An arginine on a strand of NAD kinase from Syntrophomonas wolfei marked the site for this antibody Fv, meeting three aromatic residues of the starting heavy chain. All structures and effects described here are a model's predictions, plausible but untested by experiment.

Target: MKIILVNNRFKENTEKKAQEIAGQLSALNVEVIIDNGLDEPYAGTVDFIMVLGGDGTMLRAARRYGQRAIPVLGVNMGTVGFLSNIEINELAEYLPLILREEYSLEARMMLEVAVFQQQSLLTRVFCLNELLLRSNSPRMLSFALEISGQKLEPYRGDGLIVSTTTGSTAYSLSAGGPIADPQLDAFIVTPVASHIINKRPLVVSPEREISLHLLEEREAIIGIDGQIKMDFGAENRVLIKRAPHPLLMVNLKAKPFFTSIDRSLQRQ

Starting design: VH: QVQLQQWGAGLLKPSETLSLTCAVYGGSFSGYFWSWIRQPPGKGLEWIGEIYHSGSTNYNPSLKSRVTISVETSKNQFSLKLSSVTAADTAVYYCAREGFLEWSPYGMDVWGRGTLVTVSS VL: DIEMTQSPDSLAVSLGERATINCRSSQSVLYSSNNKNYLAWYQQNPGQPPKLLIYWASTRESGVPDRFSGSGSGTDFTLTISSLQAEDVAVYYCQQYYSTPRTFGQGTKVEIK

A model of the two together, with the target as the first chain:
């Protein structure tokens, strides 16, 4: 059995803990590849991915490995988020189930983001939470949104978020988007500080294609999961689709989604 | 190993329609852009256009009014039609795959052997 | 359209010596967000289709000998053959795939002196 162990290189204690866990797995005759973010993603075949850390580390793992249809387990190391399933101190208890593949999988929709120079594809990027189009200057953006070739009236404001349902509790929520059940497949399109009062958040079928481009020369940025920044100009266009494969999240321990929301709302 | 095999009529009269077909063997048809390129005798290379496996096309503006590229996905084939040919269309015509790695294109990594098309006077 | 200009048009080099081919684009082919130059080099032997040598300006295609190297960024690029071999007698083309239409340089013919 071969496992990728994903951690956050900027937290020294997580590196030490990752080495300890790798040693424990090696003692059980499990081959371990450590991905701390410094090197390119491991290109070889693996059976399982274990993420040590919070939601940010899970987002990176999803972008690197989510299209390989490999089971991914979130292991919390202190800060509880939406994407971890078990705690680090529970790992030894659940490890036999992991090795015997005695767990269920929850599919989470991902976005495929294709960036173009005019009509020429430059790159594809995948994300679990959201794409953000945002101004990179004090000036607002004027941009076009098309949904499956249907051109909406132009947007004006600070930007736009195209989110998965998993991302509905992230930046989309802060911008006024709805909370969505992460078991649903949908796009959530949320304007950011729109000057057009009729531009409400939209919930859109995952079978749609969403296209964005600027209507004026402005410096803009495409943000991916709040972690990747791409320059975006008047000659660029982005096309957003449901990614070919969902993230396959491992379920070892029940984590009720809706109870977590109530707790967060009560803390406000 | 991906291989491209191309065929079509090699001799045309002015005003006829050039028609070439390219078949893809030993690899995936899906997920790639497929191109036609031509080279007049003793001259350089000119990109004619491309098609994605879904049927979406991009054409060289210099030829757009006369060019149609199409796919037959069930046969892993794509084709070129160039209408209203003249002697200036005499060239070797190549099909090619645009390579794709790290989620980005990287140039044309597989080429057909070429078909000489001559337009008589 | 991004115009690609090669120099020289032809080059005669002794066996084992260095050959250098330059390519200039009329616009940048660098996508700054991923730091990749969308620039390829091809070798074309007489009677054969072009063969990909270098992509992303400096990455060798699988199976291409180490004597071939690419360098440059933005608008100025160089193909170098560090020690010319007899089988390297060919026409060499640069090509941009940053934008449509895809465009090629006019070609550089390399011969043995």
């Amino acid at each position: 059995m071969k496992i990728i162990l994903v951690n956050n290189r900027f937290k020294e204690n997580t590196e030490k803990k990752a080495q300890e866990i790798a040693g424990q797995l090696s003692a059980l005759n499990v081959e371990v590849i450590i991905d701390n973010g410094l090197d390119e993603p491991y290109a070889g075949t693996v059976d399982f991915i274990m993420v040590l850390g919070g939601d940010g580390t899970m987002l990176r793992a999803a972008r690197r490995y989510g299209q390989r249809a490999i089971p991914v387990l979130g292991v919390n190391m202190g800060t509880v988020g939406f994407l971890s399933n078990i705690e680090i101190n529970e790992l030894a208890e659940y490890l036999p189930l992991i090795l015997r593949e005695e767990y269920s999988l929850e599919a989470r929709m991902m976005l495929e983001v294709a960036v173009f120079q005019q009509q020429s594809l430059l790159t594809r990027v995948f994300c679990l939470n959201e794409l953000l189009l945002r101004s990179n200057s004090p000036r607002m953006l004027s941009f076009a949104l098309e949904i499956s070739g249907q051109k909406l009236e132009p947007y004006r404001g600070d930007g736009l978020i195209v989110s998965t349902t998993t991302g509905s509790t992230a930046y989309s929520l802060s911008a006024g988007g709805p909370i969505a059940d992460p078991q649903l497949d949908a796009f959530i399109v949320t304007p950011v500080a729109s000057h057009i009062i009729n531009k409400r958040p939209l919930v859109v079928s995952p079978e749609r294609e969403i296209s964005l481009h600027l209507l004026e020369e402005r410096e803009a940025i495409i943000g991916i999961d709040g972690q990747i920044k791409m320059d975006f100009g008047a000659e660029n266009r982005v096309l957003i689709k449901r990614a070919p494969h969902p993230l396959l999240m491992v379920n070892l321990k029940a984590k009720p989604f809706f109870t977590s929301i109530d707790r967060s709302l009560q803390r406000q | 190993q991906v291989q491209l095999q191309q065929w079509g009529a090699g001799l045309l009269k002015p005003s006829e329609t050039l028609s070439l077909t390219c078949a893809v063997y030993g690899g995936s048809f899906s997920g790639y852009f497929w191109s036609w390129i031509r080279q007049p005798p003793g001259k350089g290379l000119e990109w004619i256009g491309e098609i994605y496996h879904s049927g979406s096309t991009n054409y060289n503006p210099s030829l757009k009014s006369r060019v149609t590229i199409s796919v037959e996905t069930s046969k892993n084939q794509f084709s070129l039609k160039l209408s209203s040919v003249t002697a200036a269309d005499t060239a070797v015509y190549y099909c090619a795959r645009e390579g794709f790695l790290e989620w980005s294109p990287y140039g044309m990594d597989v080429w057909g052997r070429g078909t000489l098309v001559t337009v008589s006077s | 359209d991004i115009e690609m200009t090669q120099s020289p048009d032809s080059l005669a080099v002794s066996l084992g010596e260095r050959a250098t081919i330059n390519c200039r684009s009329s616009q940048s082919v660098l996508y700054s967000s991923n730091n990749k130059n969308y620039l390829a080099w091809y070798q074309q032997n007489p009677g054969q289709p072009p063969k990909l040598l270098i992509y992303w300006a400096s990455t060798r295609e699988s199976g291409v000998p180490d004597r071939f190297s690419g360098s440059g960024s933005g608008t100025d690029f160089t193909l170098t053959i560090s020690s010319l071999q007899a089988e390297d007698v060919a026409v060499y083309y640069c090509q941009q795939y940053y934008s449509t239409p895809r465009t090629f340089g006019q070609g550089t013919k390399v011969e043995i002196k």

Numbering is sequential along each chain, and antibody residues are marked heavy or light. The arginine, target R124, hydrogen-bonded to heavy Y52 and lay against heavy F100 and W103. The light chain covered much of target Q117 to L122 and also reached M230 and D231.

## Step 1: heavy 33 and 56

Heavy F33->Y/S56->Y was probably a poorer predicted binder than the start. Heavy F33 had grazed target L121, and the tyrosine only grazed L121 and F116. Heavy Y56 brushed target Q119, where serine had made no lasting contact. Neither ring packed firmly, and the pair was dropped.

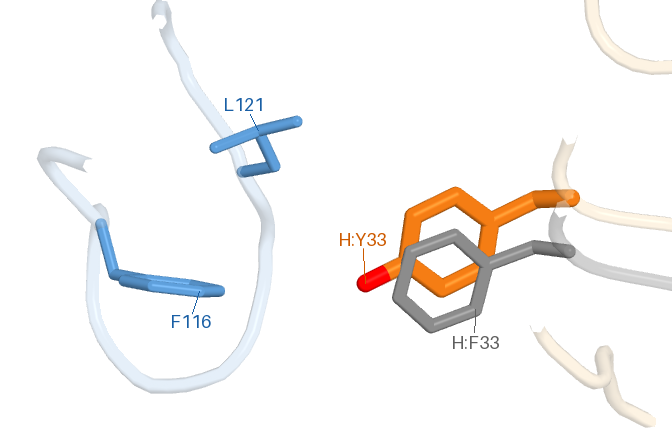
Heavy F33->Y near target F116 and L121, with the old side chain gray, the new one orange and target residues blue. In every panel, a dashed line is a polar contact in that particular model; the discussion ignores those that don't recur across predictions.

## Step 2: heavy 33 and 102

Heavy F33->Y/E102->Y scored above the start and became the best design so far. Heavy Y33 now rested against target L121, and heavy Y102 against target E40 and P41, where glutamate had found no steady partner. Heavy W103 gained target P41 and R64, and the heavy G31 backbone bonded to target R124, although hydrogen bonds to target Q117, Q118 and T123 were lost. An uncharged ring plausibly suited the acid and proline, but neither substitution was tested alone.

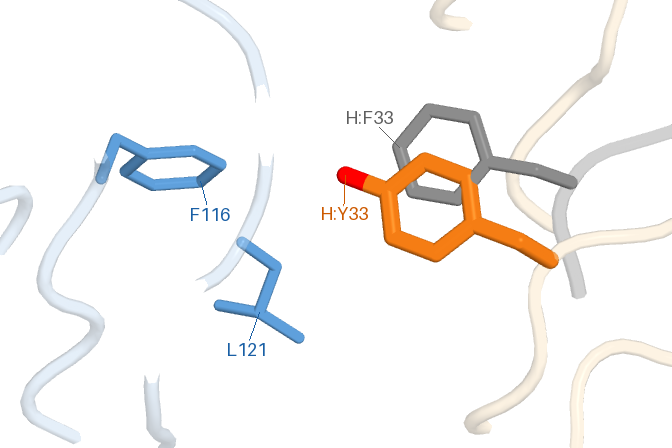
Heavy F33->Y beside target F116 and L121.

## Step 3: heavy 54 and 102

Heavy S54->R/Y102->E was predicted to be strongly deleterious and was discarded. Heavy S54 had lacked a steady partner, while heavy Y102 had leaned on target E40 and P41. The model could not place this variant reliably, so no new contacts could explain the drop.

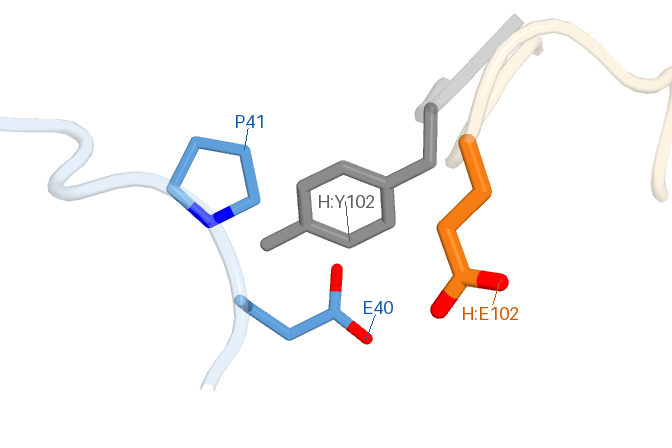
Heavy Y102->E with target E40 and P41.

## Step 4: heavy 31 and 102

Heavy G31->E/Y102->E was predicted to be neutral and was not kept. Heavy E31 lost glycine's backbone bond to target R124, and heavy E102 let go of target E40 and P41. Heavy W103 also lost packing. New hydrogen bonds, from heavy S104 to target L122 and T123 and from light Y98 to target Q117, may have compensated.

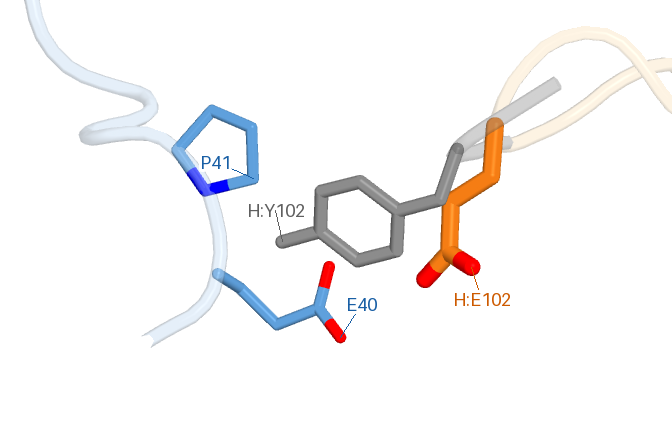
Heavy Y102->E near target E40 and P41.

## Step 5: heavy 31 and 102 again

Heavy G31->Y/Y102->E scored far below the best design so far. The backbone bond to target R124 vanished again, heavy W103 left target P41 and R64, and heavy E102 sat near the like-charged target E40. Only heavy position 31 differed from step 4, so tyrosine there was less favorable than glutamate, perhaps because the compensating bonds did not form.

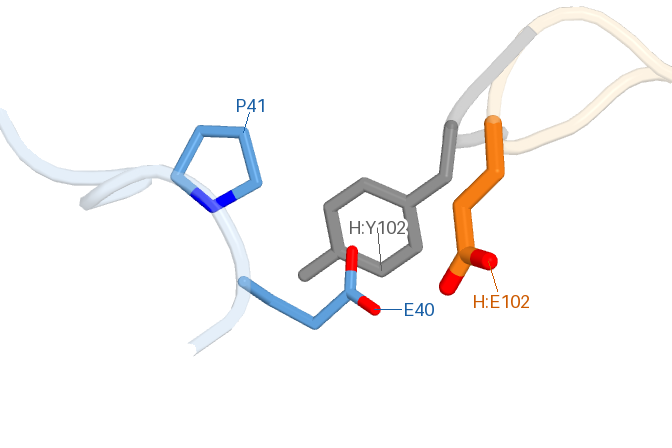
Heavy Y102->E alongside target E40 and P41.

## Step 6: both CDR3 loops

Heavy F100->E/heavy P105->V/light Y98->S was far less likely to bind, by the model, which found no dependable placement for it. Heavy F100 had covered target L121 and R124, and light Y98 target Q117 and L122, while heavy P105 had only skimmed the two leucines. Removing two packed rings was a plausible cause, though the effects could not be separated.

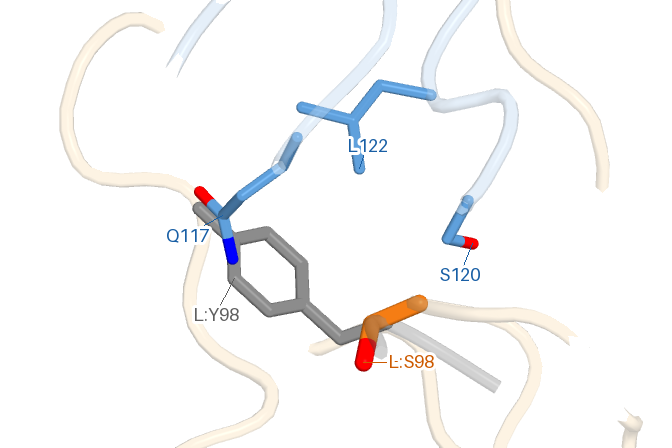
Light Y98->S with target Q117, S120 and L122.

## Step 7: heavy 50, 58 and 102

Heavy E50->Y/N58->Y/Y102->E gave a much poorer predicted binder. Heavy Y50, at a previously unengaged position, took over the bond that heavy N58 had made to the target Q119 backbone, and heavy Y58 packed against that glutamine. Heavy E102, however, traded packing for proximity to target E40, and heavy W103 lost target P41. Repulsion may have contributed, but step 4 had tolerated the same glutamate.

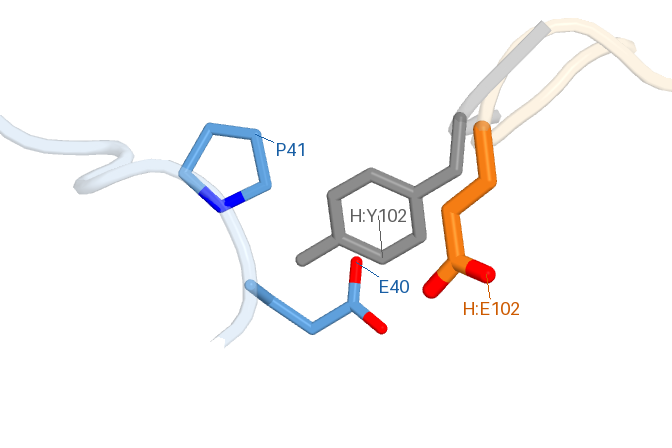
Heavy Y102->E beside target E40 and P41.

## Step 8: four loops together

Heavy S54->E/S56->D/Y102->H with light N34->F/S99->T was predicted to be beneficial, and all five substitutions were carried forward. Heavy E54 formed a salt bridge to target K241 that serine could not, despite lying near target E209. Light N34 had merely grazed target L122, whereas phenylalanine settled against target T123, I228 and M230, a largely nonpolar patch suited to a ring.

Heavy H102 kept target E40 but not P41, heavy D56 stayed unengaged, and light T99 remained peripheral. The new bridge and packing probably outweighed the losses, which included heavy G31's bond to target R124 and heavy W103's contacts with target P41 and R64.

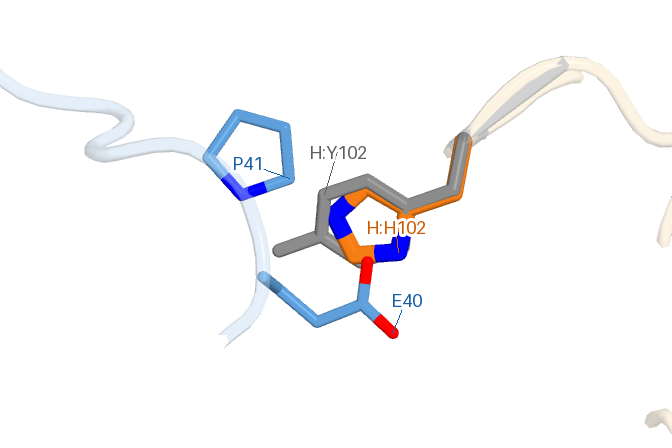
Heavy Y102->H with target E40 and P41.

## Step 9: light 32 and 34

Light S32->R/F34->Y scored slightly above the best design so far and replaced it. Light Y34 gave up target I228 but stayed against T123 and M230, adding a hydrogen bond to T123, as a hydroxyl-bearing ring can. Light R32 lost serine's faint contact with target D231, and heavy W103 regained target P41 and R64. The contacts pointed toward the tyrosine, without isolating its effect.

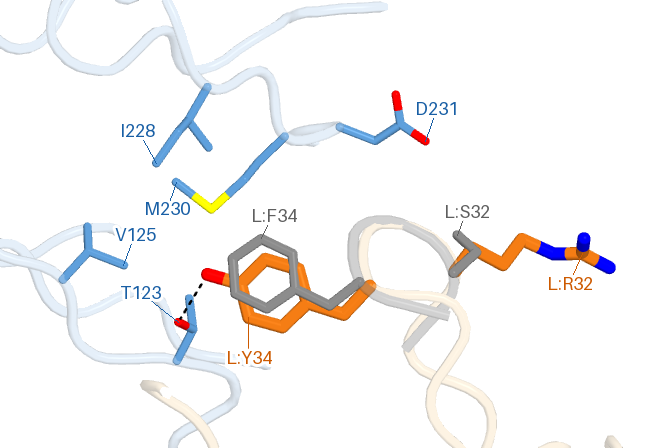
Light S32->R/F34->Y with target T123, V125, I228, M230 and D231.

## Step 10: an amide at light 100

Light T100->N was about equally likely to bind, by the model, and was not adopted. Asparagine kept threonine's packing against target S120 and bonded to the Q119 backbone, while the light Y97 backbone bonded to target S120. Such bonds may only repay the cost of displacing water.

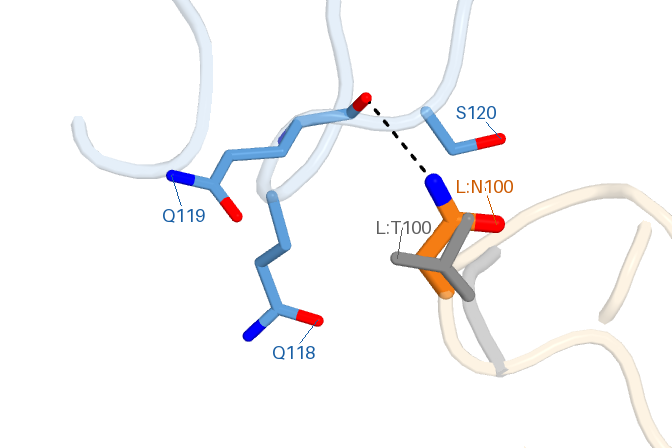
Light T100->N near target Q118, Q119 and S120.

## Step 11: a nonpolar side chain at light 100

Light T100->L was also predicted to be neutral, so threonine stayed. Leucine extended the packing from target S120 to Q119, but heavy N58 lost its bond to the target Q119 backbone, possibly an even trade.

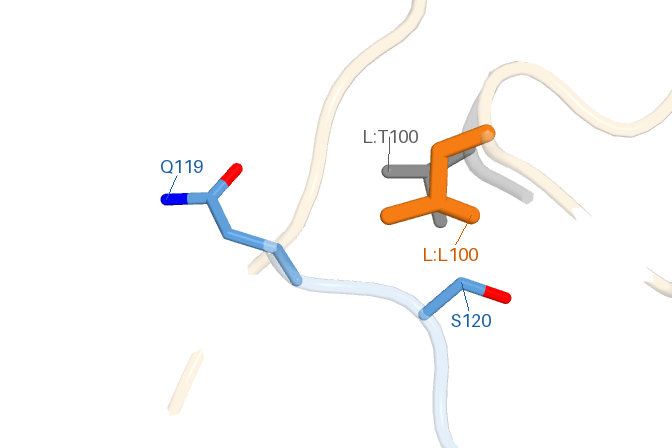
Light T100->L beside target Q119 and S120.

## Step 12: heavy 56, 104 and 106

Heavy D56->S/S104->T/Y106->F scored slightly below the best design so far. Heavy positions 56 and 106 had no lasting contacts before or after, and heavy T104 brushed target T123 as well as L122, which serine had already grazed. Heavy E54 came near the acidic target E209, which might account for the small cost.

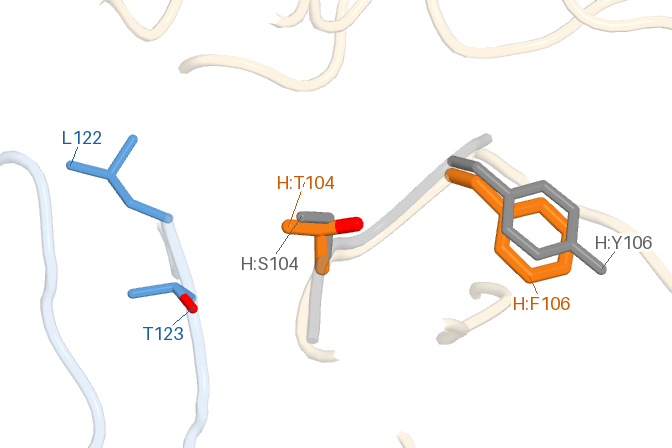
Heavy S104->T/Y106->F with target L122 and T123.

## Step 13: light 99

Light T99->K scored about level with the best design so far and was left out. Lysine turned a glancing contact with target Q117 into packing, and light Y98 bonded to that glutamine. Meanwhile, heavy W103 lost its packing against target P41, R64 and R124, perhaps cancelling the gain.

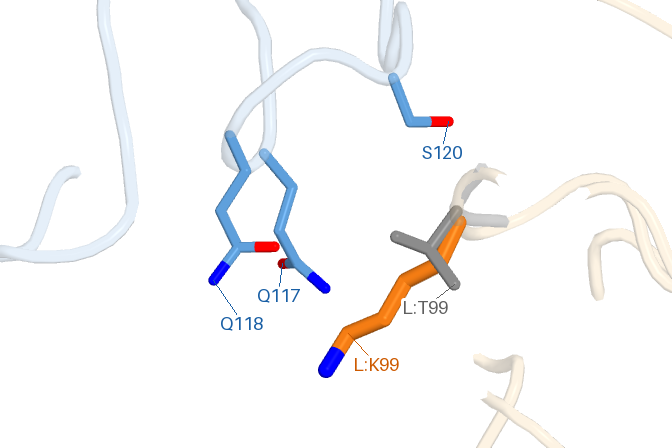
Light T99->K near target Q117, Q118 and S120.

## Step 14: heavy 50 and 102, light 99

Heavy E50->Q/heavy H102->Q/light T99->K was predicted to be deleterious. Heavy Q102 replaced histidine's packing against target E40 with a hydrogen bond, heavy position 50 remained unengaged, and light K99 made only faint contacts. Although heavy G31 and Y52 gained hydrogen bonds, heavy E54 neared target E209 and heavy W103 lost packing. Both drawbacks also appeared in the neutral step 13, which cast suspicion on the glutamines.

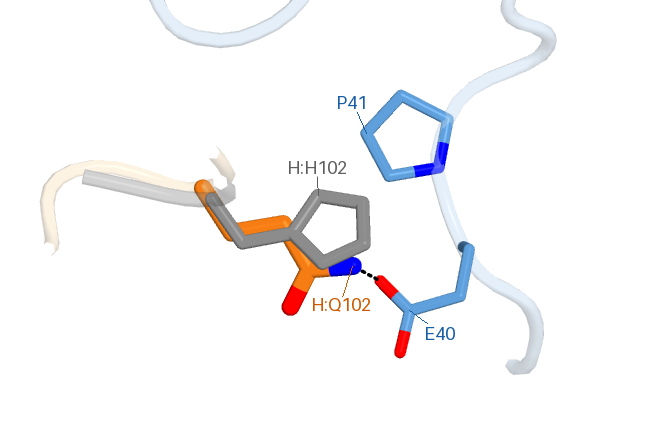
Heavy H102->Q with target E40 and P41.

## What the predictions favor

The design from step 9 was the best overall, a far better predicted binder than the start, with a confidently modelled interface. It carried heavy F33->Y/S54->E/S56->D/E102->H and light S32->R/N34->Y/S99->T.

Final design: VH: QVQLQQWGAGLLKPSETLSLTCAVYGGSFSGYYWSWIRQPPGKGLEWIGEIYHEGDTNYNPSLKSRVTISVETSKNQFSLKLSSVTAADTAVYYCAREGFLHWSPYGMDVWGRGTLVTVSS VL: DIEMTQSPDSLAVSLGERATINCRSSQSVLYRSYNKNYLAWYQQNPGQPPKLLIYWASTRESGVPDRFSGSGSGTDFTLTISSLQAEDVAVYYCQQYYTTPRTFGQGTKVEIK

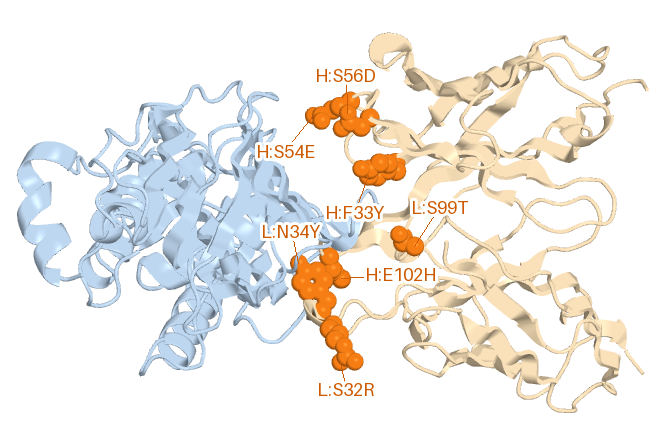
The final complex, with the target pale blue, the binder pale orange and side chains that differ from the start as orange spheres.

The predictions favor aromatic side chains along target L121 to V125: heavy Y33 and F100 on L121, heavy Y52, F100 and W103 around R124, and light Y31, Y38 and Y98 on L122. Hydrogen bonds from heavy N58 and light R102 to target Q119 and S120 complete this core. At its edges, the favored designs had a ring at light 34 against target T123 and M230, a ring at heavy 102 against target E40, and an acid at heavy 54 facing target K241, although each arrived with other substitutions.

The model argues against stripping the rings from heavy 100 and light 98 together, and against tyrosine at heavy 31. Glutamate at heavy 102 looks risky near target E40, though one combination tolerated it. Extra contacts at light 99 and 100 brought no predicted gain.